# Editing a minibinder against a predicted nucleotidyltransferase

The target was a predicted nucleotidyltransferase from Eubacteriales.

Target sequence: MGKEGLLEKLDEFLDQINQQYPIEFAYLFGSFATEKYNKESDIDIAIMFQEKYESKREVIIKGNIIDMGMKYFQRKLDVISLNSATPLLKYEVVRKGILLKESKRRAEFESLALREYFDFRYYAEAYNKAMIEAIKKEI

Starting minibinder sequence: GREELIQLFKDALNKGLERAGEKAVRAFIYGAKSYVRYGSPVELSLDEQVDILMYVIKEAGLNPEDYRDMIIEVLSQ

Modelled complex:
Amino acid sequence: MGKEGLLEKLDEFLDQINQQYPIEFAYLFGSFATEKYNKESDIDIAIMFQEKYESKREVIIKGNIIDMGMKYFQRKLDVISLNSATPLLKYEVVRKGILLKESKRRAEFESLALREYFDFRYYAEAYNKAMIEAIKKEI
Amino acid sequence: GREELIQLFKDALNKGLERAGEKAVRAFIYGAKSYVRYGSPVELSLDEQVDILMYVIKEAGLNPEDYRDMIIEVLSQ
Repeated sequence: MGKEGLLEKLDEFLDQINQQYPIEFAYLFGSFATEKYNKESDIDIAIMFQEKYESKREVIIKGNIIDMGMKYFQRKLDVISLNSATPLLKYEVVRKGILLKESKRRAEFESLALREYFDFRYYAEAYNKAMIEAIKKEI
Repeated sequence: GREELIQLFKDALNKGLERAGEKAVRAFIYGAKSYVRYGSPVELSLDEQVDILMYVIKEAGLNPEDYRDMIIEVLSQ
């Protein structure tokens, strides 16, 4: 199945998911988004749900979607929630992902995801520098 | 850490069982795998994932040996 056929099936699949778990927007990411895929590659989908679920529910909801998707595509599939993703993961999805479902809220999400990631990276680098300098002073 | 991850998995499985009964176990295993891959701050080996899932299933009142093959199947994908 070609990439355009996959994207069409993903659109149809996400319409099914939306009936149970309303979707704000979604991306294809991972190897299929970077065109480094083969017949063994996983389908990786990132979903921003309209509702913010409790963590215990989110685990089950993602599992249900994965189970449905593996039956639908007959291929390994993984799902992440953008509602609870780390800054690094959100940044990777925004930077490398292919949009599957759109909403008015996507642009604001992307702007925030980039800002969060660069703030995180800045503070992580500053902390590491301070820790290294503290170690040097103890020597 | 590890203890918090185990508690999350216990809570998730119990919620799934409450809503859908034992057919929620497969969904739980997929969701737990995805969480370890993308959401967990704790790195776990394949063997540790199997051990944790078996433990969590046992703590939910189910026979974990009934699900061992399913766990291995899902985690090996």

All structures and binding changes were computed, not measured in the lab.

## Step 1: R26Y

Binder Arg26, which lay in helix 2 against target Asp67, became tyrosine. With R26Y installed, the binder was predicted to be far inferior to the starting design, which remained the reference (the best design so far). No reliable binding arrangement emerged, possibly because the positive charge beside Asp67 was gone.

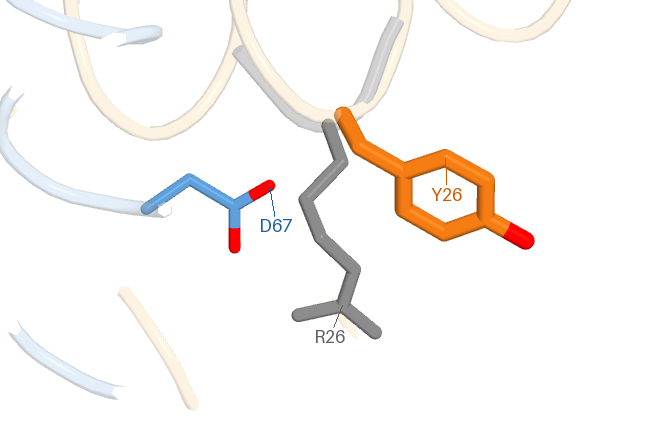
R26Y overlaid on the reference pose near target Asp67, with the old side chain gray, the new one orange and target residues blue. Dashes in these pictures mark polar contacts in a single prediction; some don't hold up in repeat predictions, and the text doesn't count them.

## Step 2: Y30E

Glutamate replaced binder Tyr30, a helix 2 residue resting on target Gly63, Ile66, Asp67 and Met70. Against the reference, the Y30E variant was expected to bind much more weakly, and it was dropped. Its placement was uncertain. Glutamate probably covered this partly nonpolar patch poorly and brought a like charge toward Asp67.

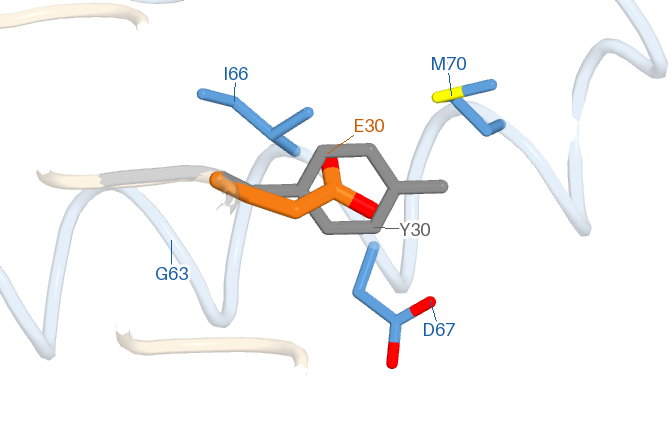
Y30E overlaid on the reference pose, with target Gly63, Ile66, Asp67 and Met70.

## Step 3: Y38W

Binder Tyr38 in helix 2 was changed to tryptophan. The tyrosine had contacted target Phe29, Asp78, Ile80 and Leu89 and hydrogen-bonded to Asp44. Y38W appeared highly beneficial to predicted binding, and the variant became the reference.

Trp38 kept the contacts with Phe29, Ile80 and Leu89 and hydrogen-bonded to Asp78 in place of Asp44. The larger indole likely filled this hydrophobic patch better while still offering a hydrogen-bond donor to its acidic edge.

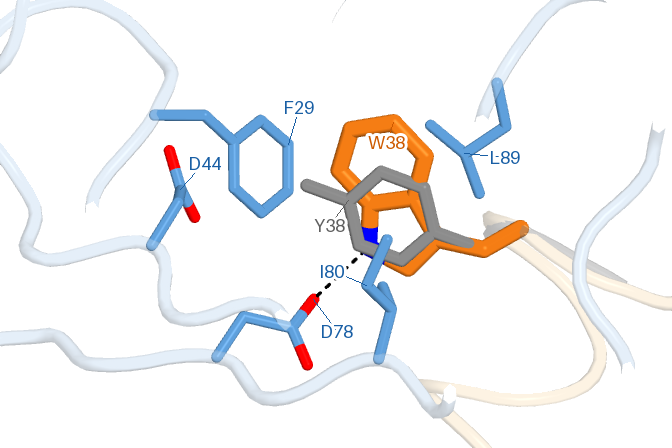
Y38W among target Phe29, Asp44, Asp78, Ile80 and Leu89.

## Step 4: G31N

Binder Gly31 in helix 2, which only grazed target Val59 and Gly63, became asparagine. With G31N in place, the binder was computed to be far poorer, and the reference stood. The variant had no convincing pose. The helices may approach too closely here to admit the added side chain.

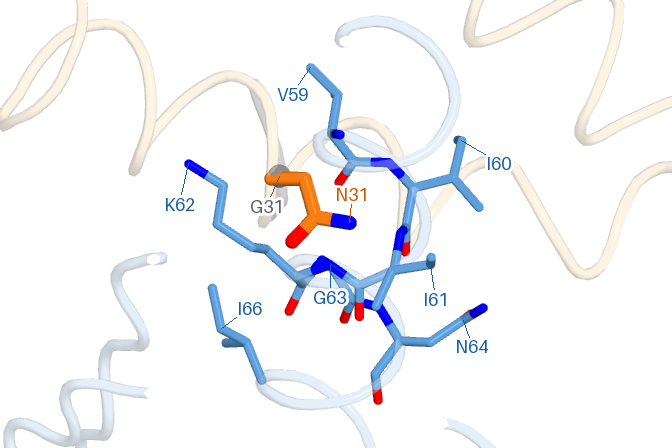
G31N superimposed on the reference pose, near target Val59, Lys62 and Gly63.

## Step 5: S34Q

Glutamine replaced binder Ser34 in helix 2, which had hydrogen-bonded to target Asp78 and the backbone of Val79. Compared with the reference, the S34Q variant was predicted to bind far more weakly and was set aside. Its contacts could not be assigned reliably. Glutamine was probably too long to reproduce serine's close-range hydrogen bonds.

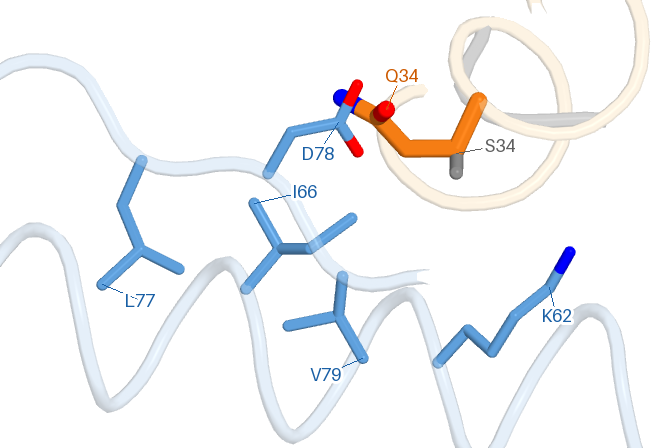
S34Q laid onto the reference pose, near target Lys62, Asp78 and Val79.

## Step 6: L8M

Binder Leu8, seated in helix 1 against target Ser55, Lys56 and Val59, became methionine. L8M appeared strongly detrimental to modelled binding and was not kept. The complex was left poorly defined. Both residues are hydrophobic, so leucine's branched shape and lower flexibility may have mattered.

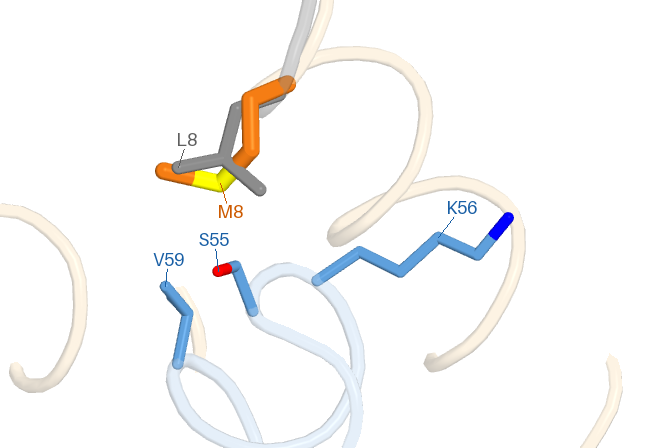
L8M beside target Ser55, Lys56 and Val59.

## Step 7: A12I

Isoleucine replaced binder Ala12 in helix 1, which had touched target Lys56, Val59 and Ile60. Carrying A12I, the binder was expected to be greatly inferior, so alanine stayed. No dependable pose was found. A bulky, branched side chain plausibly crowded a space suited to a methyl group.

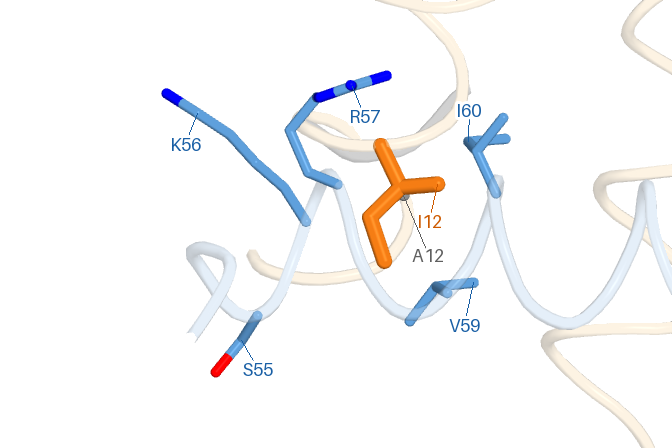
A12I overlaid on the reference pose, with target Lys56, Val59 and Ile60.

## Step 8: G39E

Binder Gly39 in helix 2, which had no consistent contact with the target, became glutamate. Set against the reference, the G39E variant was predicted to bind more tightly, and the edit was carried forward with Y38W.

Glu39 formed a salt bridge with target Lys62 and a hydrogen bond with Ser84. It also came near the negatively charged target Glu58, but the new attractions apparently outweighed that repulsion.

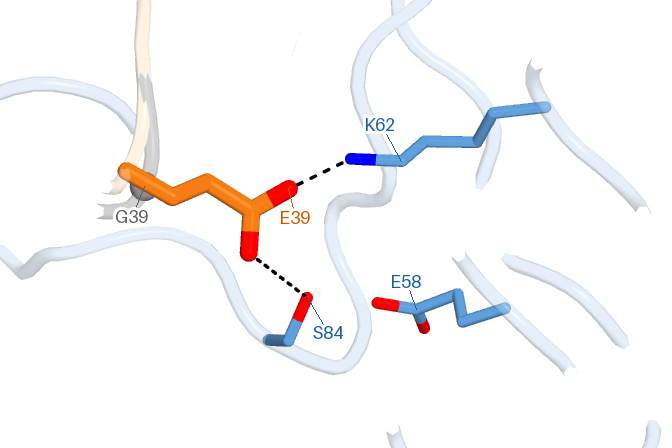
G39E with target Glu58, Lys62 and Ser84.

## Step 9: Y30R

Arginine replaced binder Tyr30, whose side chain had covered target Gly63, Ile66, Asp67 and Met70. Y30R appeared very harmful to computed binding, and the reference was unchanged.

Arg30 still touched Gly63, Ile66 and Asp67 and added a salt bridge to Asp67, but it lost Met70. Elsewhere, binder Gln77 gained a backbone hydrogen bond to target Lys76. These polar gains seemingly could not make up for the packing of the tyrosine ring.

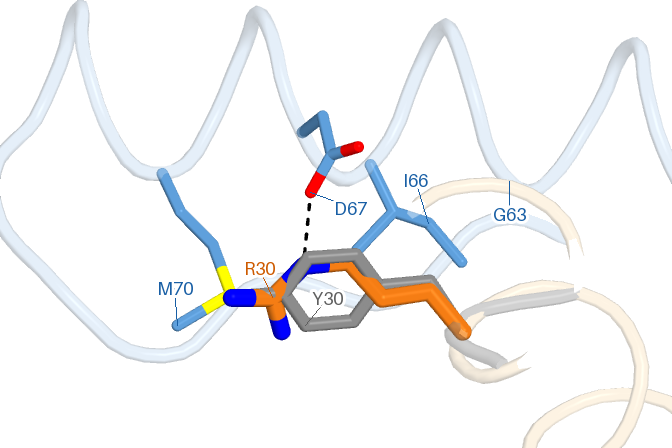
Y30R against target Gly63, Ile66, Asp67 and Met70.

## Step 10: Y35F

Binder Tyr35 in helix 2, in marginal contact with target Lys62, became phenylalanine. With Y35F installed, the binder was predicted to be much worse, and the edit was discarded. The variant could not be placed with confidence. Only a hydroxyl had been removed, and the slight original contact did not explain so large an effect.

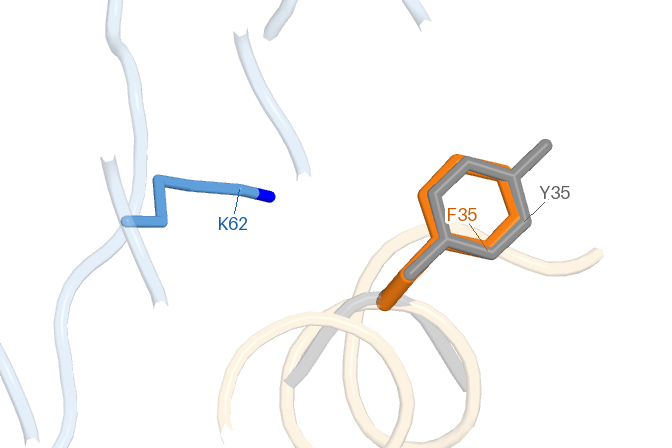
Y35F superimposed on the reference pose, beside target Lys62.

## Step 11: A12G

Glycine replaced binder Ala12, which in the current reference sat against target Lys56 and Val59. Relative to that design, the A12G variant was expected to bind far more weakly and was rejected. Its binding geometry was unresolved. Glycine removed the contacting methyl and may have loosened helix 1. Together with A12I, this suggested a need for a small side chain.

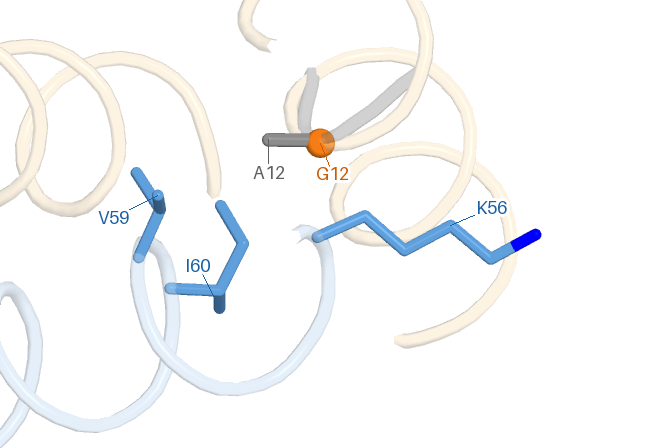
A12G laid onto the reference pose, with target Lys56, Val59 and Ile60.

## Step 12: D11A

Binder Asp11 in helix 1, which leaned on target Lys56, became alanine. D11A appeared severely detrimental to predicted binding, so aspartate was retained. No trustworthy pose resulted. Although Asp11 had shown no salt bridge, its negative charge may have helped hold helix 1 near the lysine.

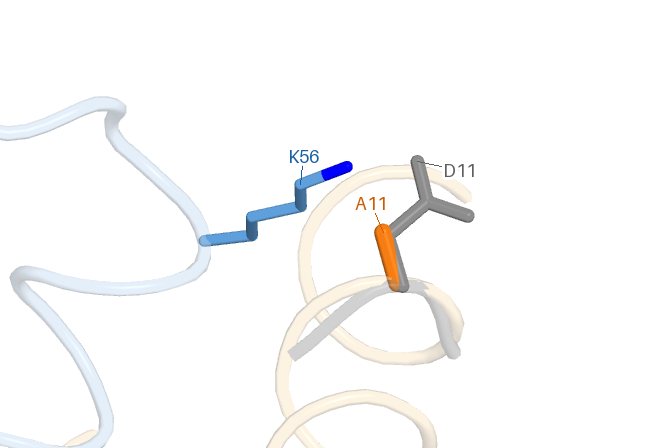
D11A next to target Lys56.

## Step 13: G31Q

Glutamine replaced binder Gly31, which had just brushed target Val59 and Gly63. With G31Q in place, the binder was modelled as far inferior, and the reference held. As with asparagine, the pose was uncertain. Both results fitted the idea that glycine allows a close approach to the target helix.

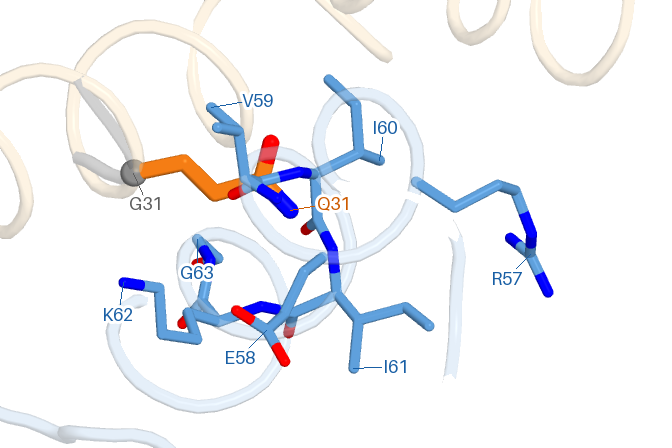
G31Q overlaid on the reference pose, near target Val59, Lys62 and Gly63.

## Step 14: R26Y

Binder Arg26, still against target Asp67, was changed to tyrosine, this time alongside Y38W and G39E. Versus the reference, the R26Y variant was computed to bind much more weakly and was dropped. It again lacked a credible pose, suggesting that gains elsewhere had not made the positive charge near Asp67 dispensable.

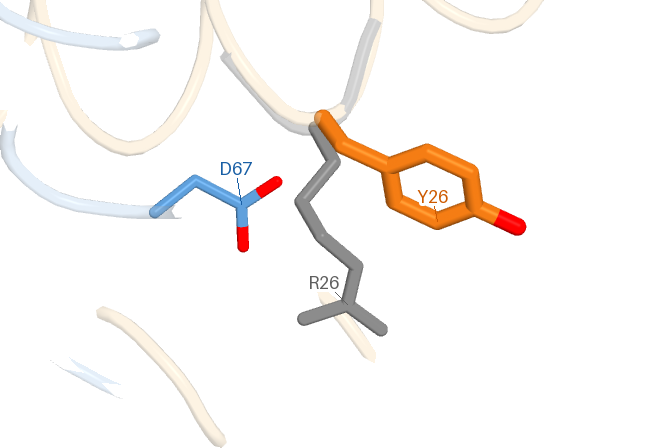
R26Y superimposed on the reference pose, beside target Asp67.

## Step 15: Q77M

Binder Gln77, in the C-terminal loop and touching target Met70, became methionine. Q77M appeared essentially inconsequential for predicted binding, and the reference kept glutamine. Binder Met77 contacted target Met70 and Lys76 and made a backbone hydrogen bond to Lys76. Extra contacts at a presumably mobile chain end may have been worth little.

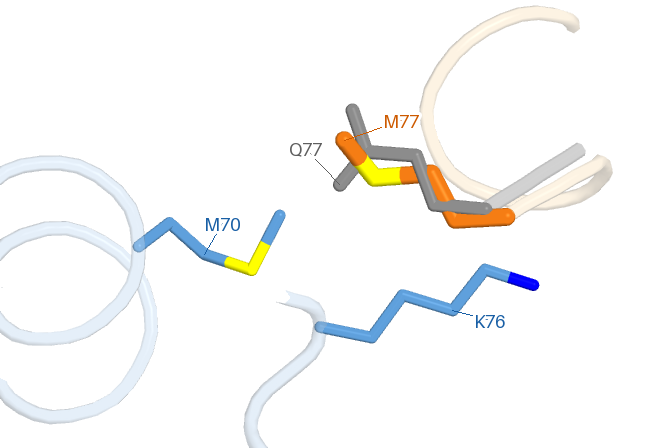
Q77M with target Met70 and Lys76.

## Step 16: Y30W

Tryptophan replaced binder Tyr30, which had lain across target Gly63, Ile66, Asp67 and Met70. Bearing Y30W, the binder was expected to be far poorer, so tyrosine stayed. No well-defined complex emerged. With glutamate and arginine also disfavored, the site seemed to need tyrosine's particular size and shape, and aromatic character alone was not enough.

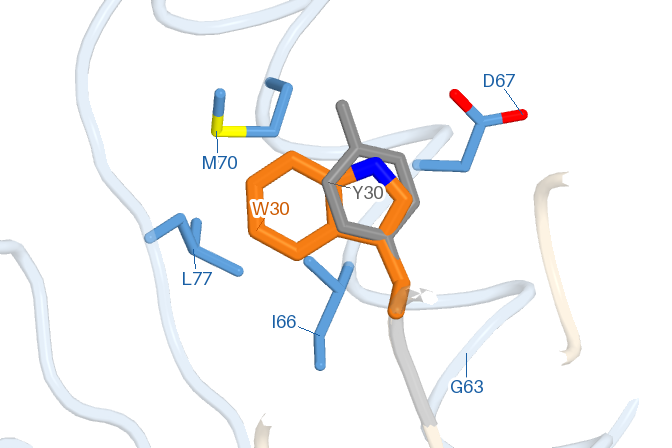
Y30W laid onto the reference pose, with target Gly63, Ile66, Asp67 and Met70.

## Step 17: L8I

Binder Leu8, in contact with target Ser55, Lys56 and Val59, became isoleucine. Next to the reference, the L8I variant was predicted to bind far more weakly and was not carried forward.

Ile8 reached only Ser55. Binder Tyr35 gained contact with target Val59, while binder Phe28 lost target Ile60 and binder Gln77 lost target Met70. Moving the branch toward the backbone may have shifted the whole binder. Like L8M, this pointed to a preference for leucine's shape.

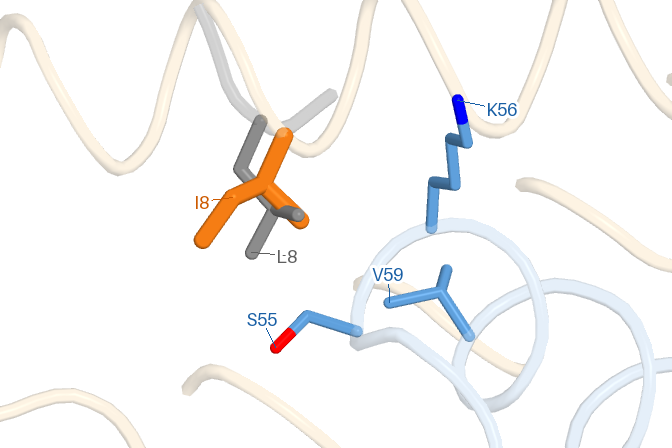
L8I beside target Ser55, Lys56 and Val59.

## Step 18: K15W

Tryptophan replaced binder Lys15 in helix 1, which had rested on target Arg57. K15W appeared beneficial to predicted binding, and the variant became the reference.

Trp15 lay against target Lys56, Arg57 and Ile60. Binder Ala12 regained contact with Ile60, and binder Arg19 no longer sat near the like-charged Arg57. The edit probably eased repulsion while laying a broad ring over Ile60 and the nonpolar stems of the basic residues.

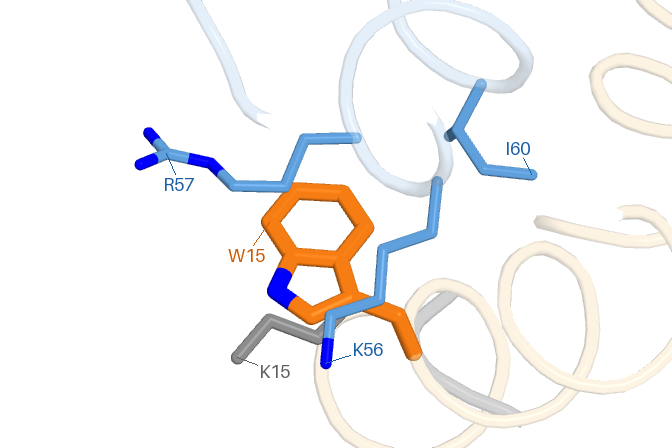
K15W against target Lys56, Arg57 and Ile60.

## The resulting design

The best design overall was Y38W+G39E+K15W. It had a confidently modelled interface and was predicted to bind far better than the start.

Final sequence: GREELIQLFKDALNWGLERAGEKAVRAFIYGAKSYVRWESPVELSLDEQVDILMYVIKEAGLNPEDYRDMIIEVLSQ

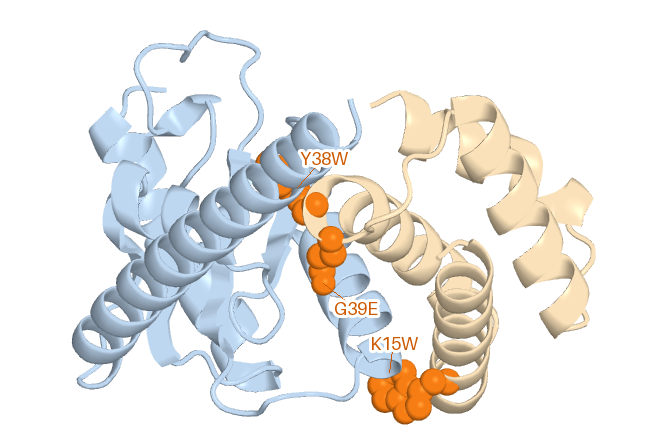
The whole final complex, with the target pale blue, the binder pale orange and the side chains changed by Y38W+G39E+K15W as orange spheres.

## What this target wants from a binder

On binder helix 1, the predictions favored leucine at position 8 and a small alanine at 12 against target Lys56 and Val59, with an acidic Asp11 beside Lys56. Position 15, facing target Arg57 and Ile60, did better as tryptophan than as lysine.

On binder helix 2, they favored Arg26 near target Asp67, Tyr30 across the patch from target Gly63 to Met70, and glycine at 31. They also favored a short hydrogen-bonding Ser34 at target Asp78 and Val79, a large Trp38 against target Phe29, Ile80 and Leu89, and an acidic Glu39 reaching target Lys62 and Ser84. Binder Tyr35 was preferred to phenylalanine for unclear reasons. Binder Ala27 and Phe28 touched the target helix, and Arg37 formed salt bridges with target Asp42, Asp44 and Asp78, but these positions were not varied.

The predictions argued against adding bulk at binder positions 12, 31 and 34, trimming Ala12 to glycine, or removing the charge at 11 or 26. Even conservative replacements at 8, 30 and 35 were computed to be costly, and a new salt bridge at 30 did not compensate for losing the tyrosine.